# Side-chain replacements in a minibinder

The target is a dinitrogenase iron-molybdenum cofactor biosynthesis domain-containing protein from Bacteroidia.

Target sequence, possibly a single domain: MSNLKNQKKHHPMKVAITSSGKELTSLPDKRFGRCNCFVIYDTESDSVEVVDNPSRDYNEGAGPAAMQLIASKGAGKIITGHLGGKAASVAKQLGIEMTPLDDNQRSVEEVIQMIKQNS

Starting binder: SPPATPAEEAADEKFLKKMTLLPPFADAFVYYAENGTAPPEPPPGVSKEEYEKFKKKMARFFAIQKRRAEERAAQ

In silico complex, binder last:
Amino acid sequence: MSNLKNQKKHHPMKVAITSSGKELTSLPDKRFGRCNCFVIYDTESDSVEVVDNPSRDYNEGAGPAAMQLIASKGAGKIITGHLGGKAASVAKQLGIEMTPLDDNQRSVEEVIQMIKQNS
Amino acid sequence: SPPATPAEEAADEKFLKKMTLLPPFADAFVYYAENGTAPPEPPPGVSKEEYEKFKKKMARFFAIQKRRAEERAAQ
């Protein structure tokens, strides 16, 4: 039957990837709240924004602050190694999905290519 | 609640980004996410007037994010 038609292809989805450096050839950072920076990939425009992580300097509360930052950038998904409990609770309440990094040691740009192939 | 305009969203996001770099405001943000309401008293050293402004913008931010998440789930 048929009603799937309309798949507006677009619902824009922004994906936040925690990165160890500002270059797309950098490896992802396994930390969330204290990661070096975020790479925000926009699946609609196929573009990337590198966002500094000022909460990296906090000894406490860095995870929730980082979560607010990426939510304000419009991210609906996070790819990172680990979320602390408070950050995970905030992500759940904001409806932001988390996908853990795998062990393949892929660069940020390789992670982006995997996102593109799965869409 | 009515949807924020794009200008209101941008202004709220800029304000919240600045404020939540400070730990007491980051804690209040987490509290709101967990409880659906702001902590009843402002953090030490924060005026009542500044806290009311922060609470209003924070509540609007969560309302926007909830609506966006509902839209993603409906697609």
């Amino acid at each position: 039957m048929s009603n799937l038609k309309n798949q507006k292809k677009h619902h824009p989805m922004k994906v936040a990837i925690t990165s160890s450096g500002k270059e797309l050839t950098s490896l992802p950072d396994k930390r969330f709240g204290r990661c070096n920076c975020f790479v925000i990939y926009d699946t609609e425009s196929d573009s990337v924004e590198v966002v500094d992580n000022p909460s990296r300097d906090y000894n406490e509360g860095a995870g929730p602050a980082a979560m607010q930052l990426i939510a304000s950038k419009g991210a609906g998904k996070i790819i990172t190694g680990h979320l602390g409990g408070k950050a995970a609770s905030v992500a759940k309440q904001l409806g932001i999905e988390m996908t853990p990094l795998d062990d393949n040691q892929r660069s940020v740009e390789e992670v982006i290519q995997m996102i593109k192939q799965n869409s | 609640s009515p949807p924020a305009t794009p200008a209101e969203e941008a202004a709220d996001e800029k304000f919240l980004k600045k404020m939540t770099l400070l730990p007491p405001f980051a804690d209040a943000f987490v509290y709101y996410a967990e409880n659906g309401t702001a902590p009843p008293e402002p953090p030490p050293g924060v005026s009542k007037e500044e806290y009311e402004k922060f609470k209003k913008k924070m509540a609007r931010f969560f309302a926007i994010q909830k609506r966006r998440a509902e839209e993603r789930a409906a697609q």

All structures and binding effects here are computed predictions, not experimental findings.

## Tryptophan at 33, histidine at 69

The first variant puts tryptophan in place of the binder's Ala33, which sits in helix 2 against target Val90 and Gln93, and histidine in place of Ala69, in helix 3 beside target Gly95. It would seem that these replacements leave predicted affinity far lower. No reliable pose emerges, perhaps because a ring cannot fit where a methyl group sat.

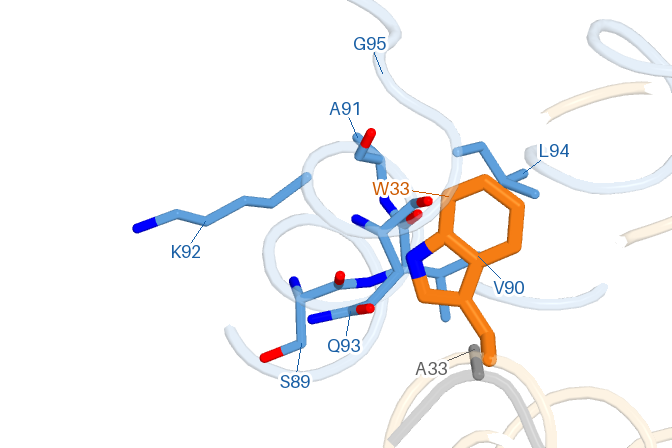
Tryptophan (orange) in place of Ala33 (gray), overlaid on the earlier pose near target Val90 and Gln93 (blue). Only one of the repeated predictions is pictured each time, with dashes for its possible hydrogen bonds; the text goes by what most predictions agree on, which may be fewer bonds.

## Phenylalanine at 65, tyrosine at 72

In helix 3, phenylalanine goes in place of Gln65, which touches target Leu94, and tyrosine in place of Arg72, which contacts target His11 and Gly76 and hydrogen-bonds to the Gly95 backbone. This variant probably binds far more loosely than the starting design. Its placement is uncertain; rigid rings may be poor substitutes for flexible polar side chains here.

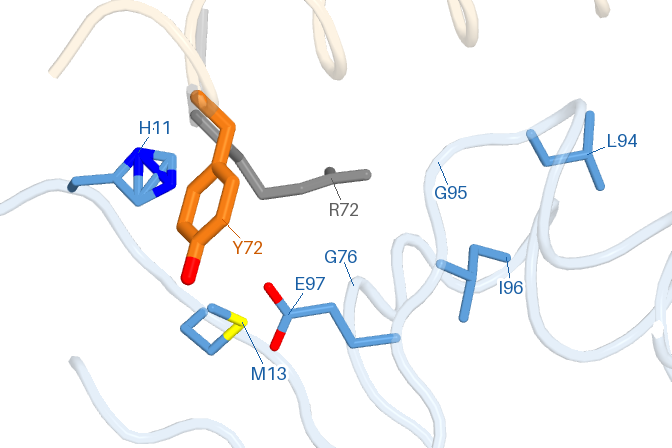
Tyrosine in place of Arg72, overlaid on the earlier pose near target His11, Gly76 and Gly95.

## Isoleucine at 16, leucine at 72

This variant has isoleucine in place of helix 1's Leu16, which grazes target Gln68, and leucine in place of Arg72, the partner of target Gly95. Assuming the binder acquires both, the complex is expected to be much less stable. The pose is again unresolved. Leucine's side chain cannot donate a hydrogen bond, which may contribute.

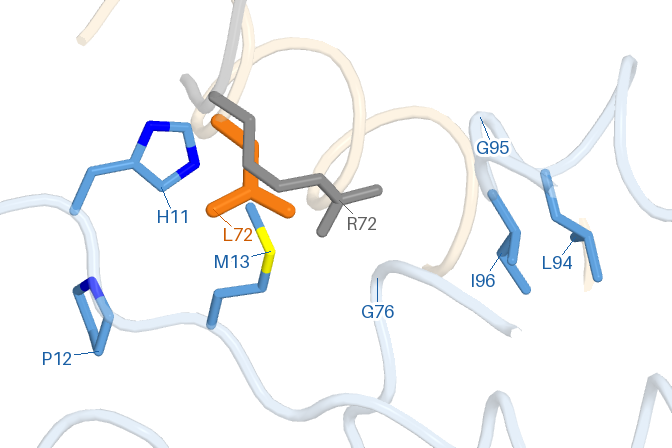
Leucine in place of Arg72, with target His11, Gly76 and Gly95.

## Isoleucine at 16, tyrosine at 62

Isoleucine in place of Leu16, near target Gln68, now accompanies tyrosine in place of Phe62, which rests on target Leu94 from helix 3. The predicted effect on binding is negative, and the starting design remains the best so far. Without a dependable pose, the cause is unclear.

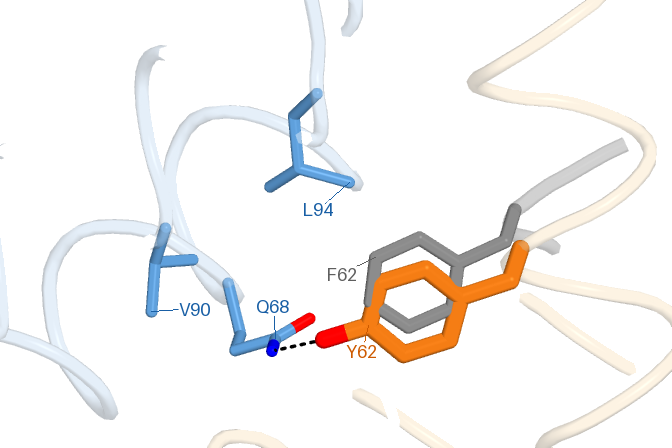
Tyrosine in place of Phe62, with target Gln68, Val90 and Leu94.

## Glutamine at 13, tyrosine at 25

Glutamine goes in place of Glu13, in helix 1 against target Ser72, and tyrosine in place of Phe25, a helix 2 residue with no lasting target contact. The computed outcome for engagement of the target is a large improvement, and both replacements are carried forward.

Gln13 still touches Ser72, and Tyr25 stays off the interface. The binder's Leu16 now packs against target Gln68, and the Lys17 backbone hydrogen-bonds to it. Thr20 trades its bond to Gln68 for contact with target Ala65, while Arg72 leaves target His11. Removing a charge or adding a hydroxyl may reseat the binder, but their contributions cannot be separated.

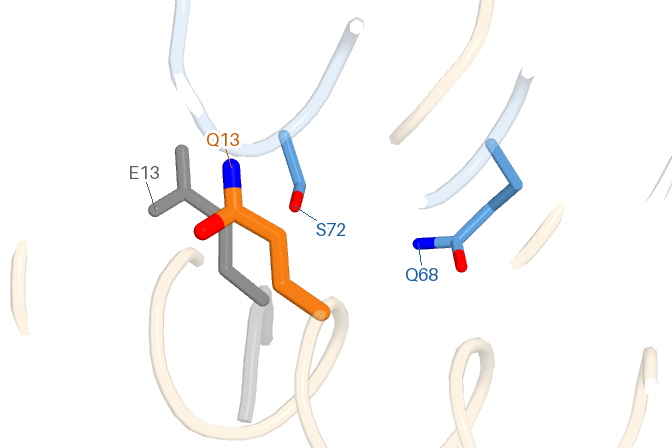
Glutamine in place of Glu13, with target Gln68 and Ser72.

## Asparagine at 18, lysine at 37

Next come asparagine in place of Lys18, in helix 1, and lysine in place of Thr37, in a loop; neither original residue steadily touches the target. These replacements appear to leave predicted affinity higher, making this the best design so far and the basis for what follows.

The new residues make no steady contact either, so the benefit is presumably indirect. The binder's Leu16 takes over target Ser72 from Gln13. At target Gln68, Met19 supplies the packing and backbone hydrogen bond previously provided by Leu16 and Lys17.

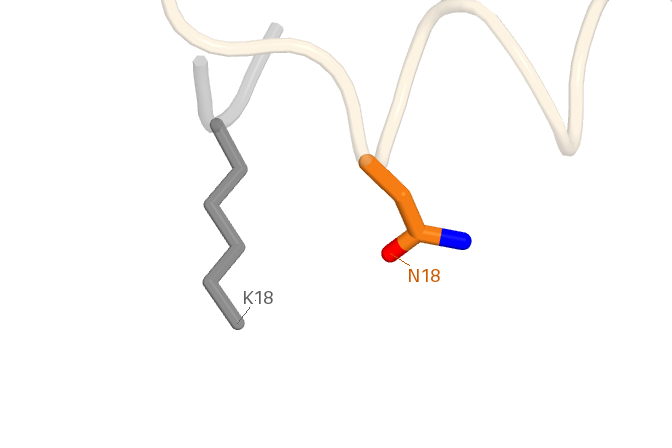
Asparagine in place of Lys18, with the old binder overlaid on the new pose and no target residue close enough to draw.

## Proline at 33, valine at 69

Proline goes in place of Ala33, against target Val90 and Gln93, and valine in place of Ala69, which now only brushes target Leu94. Binding is probably far looser than in the best design so far. The binder adopts a different pose, with Pro33 off the target and Val69 on target Tyr58. Both new residues are poorer helix formers than alanine and may distort the binding face.

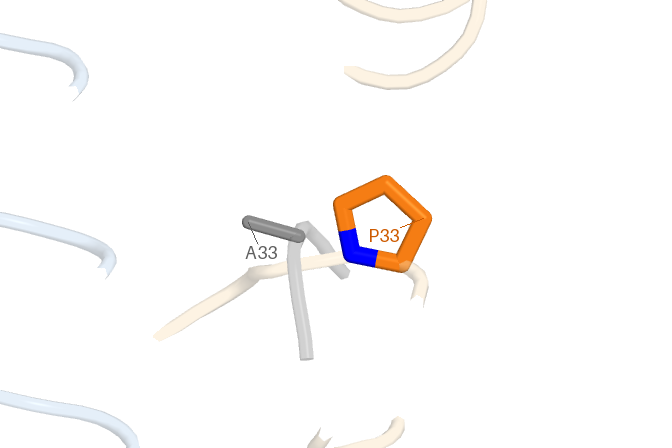
Proline in place of Ala33, with the old binder overlaid on the new pose and no target residue close enough to draw.

## Tyrosine at 16, asparagine at 26

This variant puts tyrosine in place of Leu16, on target Ser72, and asparagine in place of Ala26, in helix 2 on target Pro64. With both, the modelled complex is much less stable. Tyr16 keeps Ser72, while Asn26 leaves Pro64 and hydrogen-bonds to the target's Gly61 backbone. The binder's Met19 loses its bond to target Gln68. A polar group may be ill-suited to the nonpolar Pro64 ring, though tyrosine could equally be responsible.

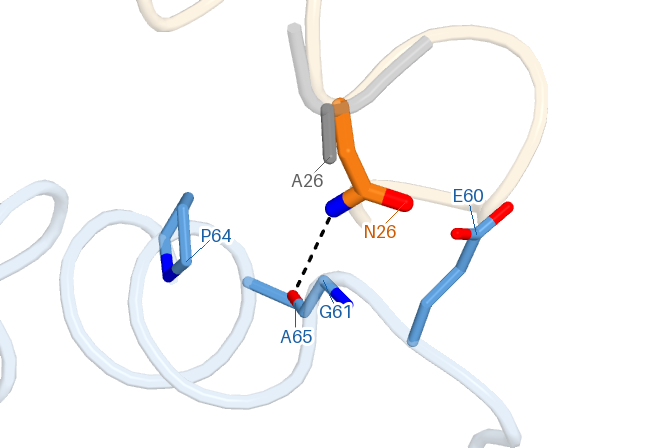
Asparagine in place of Ala26, with target Gly61 and Pro64.

## Methionine at 21, lysine at 30

Methionine goes in place of Leu21, a loop residue covering target Pro64, Ala65 and Gln68, and lysine in place of helix 2's Val30, which contacts target Pro64, Lys86 and Val90. The predicted effect on binding is strongly negative. No trustworthy pose is found. Lysine would bring charge onto a largely nonpolar patch beside the like-charged Lys86, a plausible penalty.

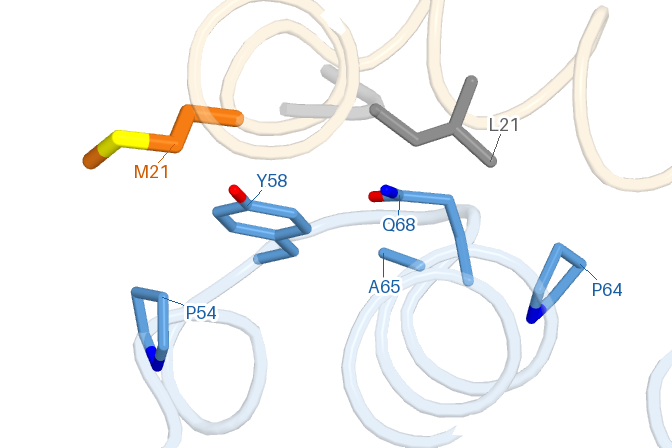
Methionine in place of Leu21, overlaid on the earlier pose near target Pro64, Ala65 and Gln68.

## Threonine at 29, glutamine at 72

Threonine goes in place of Phe29, in helix 2 against target Gln68 and Val90, and glutamine in place of Arg72, now bonded to the target backbone at Leu94 and Gly95. The computed outcome for target engagement is a large loss. Thr29 loses steady contact, and Gln72 makes only a backbone hydrogen bond to target His10. Both side chains may be too short for their predecessors' jobs.

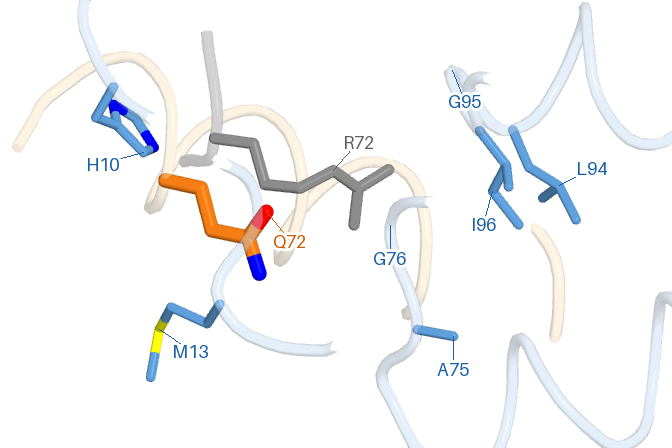
Glutamine in place of Arg72, with target His10, Leu94 and Gly95.

## Threonine at 16, arginine at 69

Here threonine stands in place of Leu16, on target Ser72, and arginine in place of Ala69, at the edge of target Leu94. It would seem that the pair leaves predicted affinity lower. Thr16 and Arg69 hydrogen-bond to the target backbone at Ser72 and Gln93, respectively, but the binder's Met19, Ala26 and Phe61 lose packing. The added bonds apparently fail to repay that loss.

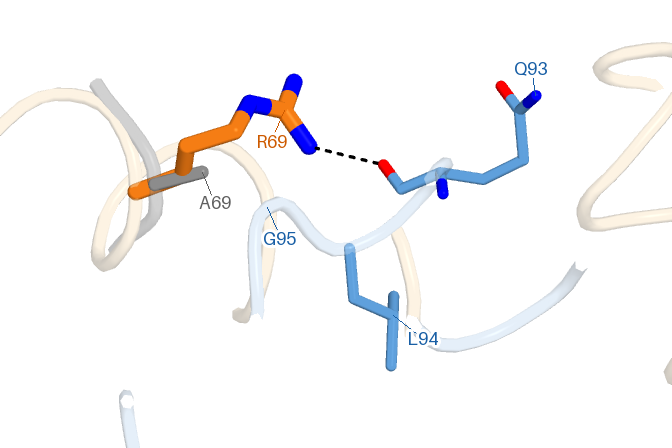
Arginine in place of Ala69, with target Gln93, Leu94 and Gly95.

## Valine at 16, tyrosine at 62

This variant combines valine in place of Leu16, on target Ser72, with tyrosine in place of Phe62, on target Leu94. It probably binds far more loosely than the best design so far. Both contacts survive, and Val16 also reaches target Gln68 and Leu69, but the pose shifts and the binder's Met19 releases Gln68. That reseating may outweigh the extra packing.

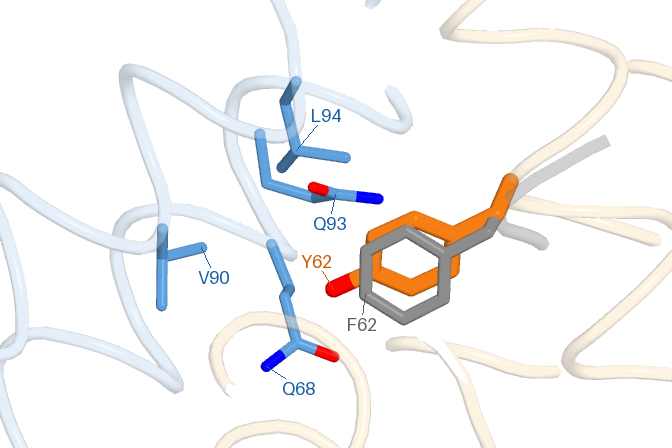
Tyrosine in place of Phe62, with target Val90, Gln93 and Leu94.

## Histidine at 33, methionine at 72

Histidine goes in place of Ala33, against target Val90 and Gln93, and methionine in place of Arg72, bonded to target Leu94 and Gly95. Assuming both replacements, the complex is expected to be much less stable. His33 adds contact with Leu94, while Met72 turns to target His11 and gives up arginine's bonds. As before, alanine's snug fit or arginine's reach to the backbone may be what is missing.

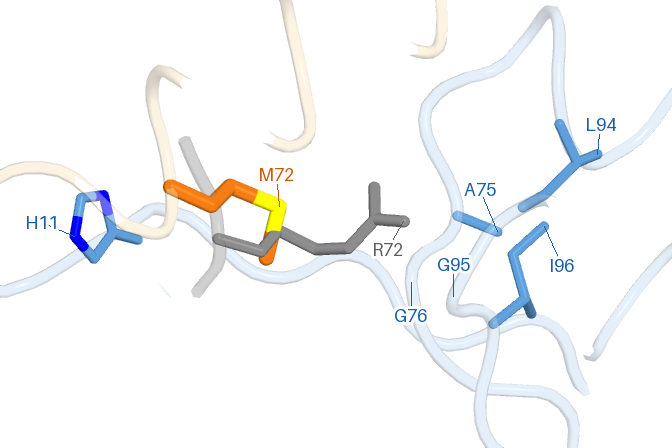
Methionine in place of Arg72, with target His11, Leu94 and Gly95.

## Tyrosine at 16, leucine at 30

Tyrosine in place of Leu16, on target Ser72, is paired with leucine in place of Val30, among target Pro64, Lys86 and Val90. The modelled effect on binding is strongly negative. Tyr16 only skims Ser72, Leu30 loses Val90, and the binder's Glu34 leaves target Ser89. Since leucine is also nonpolar, size and shape may matter at position 30 as well as charge.

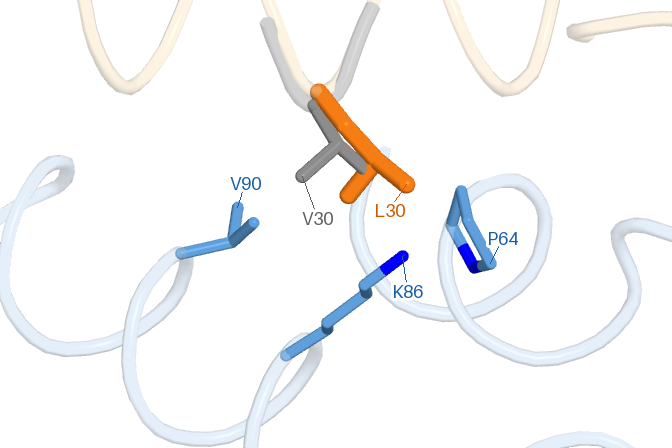
Leucine in place of Val30, with target Pro64, Lys86 and Val90.

## Arginine at 20, histidine at 68

Arginine goes in place of Thr20, a loop residue grazing target Tyr58 and Gln68, and histidine in place of helix 3's Arg68, which hydrogen-bonds to the target backbone at Ala71 and Ser72. The predicted outcome for engagement is essentially no change, and neither is kept. Arg20 remains peripheral and His68 has no steady contact, suggesting that Arg68's bonds are dispensable or offset.

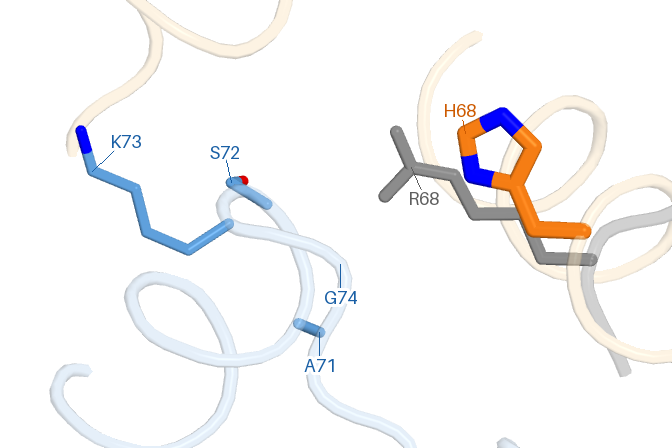
Histidine in place of Arg68, with target Ala71 and Ser72.

## Phenylalanine at 19, valine at 26

Phenylalanine goes in place of Met19, the loop residue holding target Gln68, and valine in place of Ala26, on target Pro64. These replacements seem to leave predicted affinity about where it was, and neither is kept. Phe19 preserves the packing and backbone bond, while Val26 keeps Pro64 and adds target Gly61. Gains and losses elsewhere, including binder Val30's contact with target Val90, may cancel.

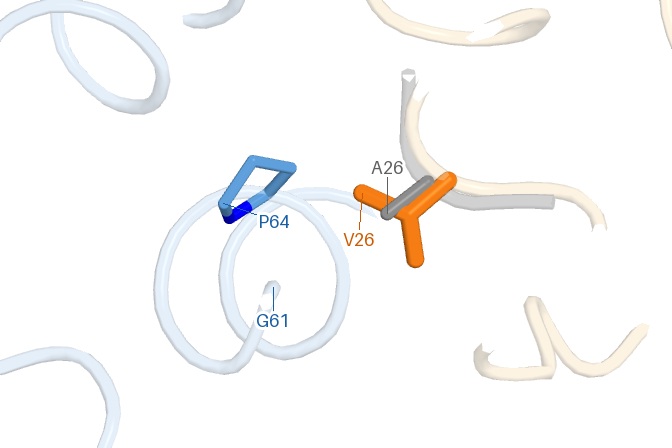
Valine in place of Ala26, with target Gly61 and Pro64.

## What the target wants from a binder

The best design overall carries Gln13, Asn18, Tyr25 and Lys37, and is predicted to bind far better than the start, with a confidently modelled interface.

Final binder: SPPATPAEEAADQKFLKNMTLLPPYADAFVYYAENGKAPPEPPPGVSKEEYEKFKKKMARFFAIQKRRAEERAAQ

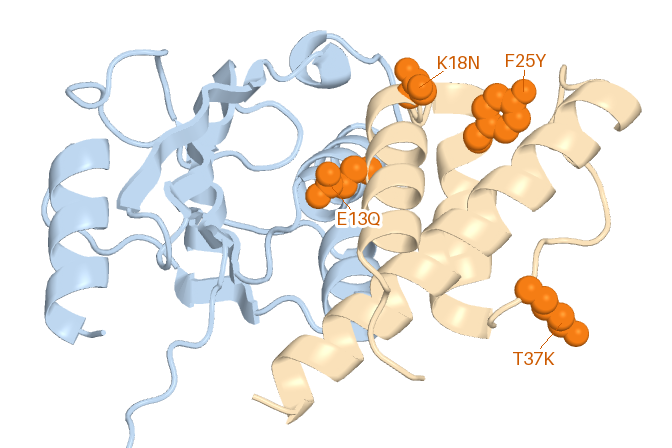
The final complex, with the target pale blue, the binder pale orange and the changed side chains as orange spheres.

None of the retained residues steadily touches the target in the final model, so positions outside the interface deserve attention. Because replacements came in pairs, preferences at single positions remain inferences.

The predictions favor nonpolar binder residues over the target's Pro64, Gln68, Val90 and Leu94: Leu21, compact Val30, small Ala33, and aromatic Phe29, Phe61 and Phe62. They also favor Leu16 at target Ser72 and Arg72 reaching the target backbone at Leu94 and Gly95. Position 19 bonds to target Gln68 through its backbone and accepts methionine or phenylalanine, while position 26 accepts alanine or valine. Around this core, binder Asp27 forms a salt bridge with target Lys86, and Glu34 and Gln65 hydrogen-bond to target Ser89 and Ala71, respectively.

The predictions argue against enlarging binder positions 30, 33 or 69, putting proline at 33 or tyrosine at 62, replacing Leu16 or Arg72, and trading established packing for new hydrogen bonds.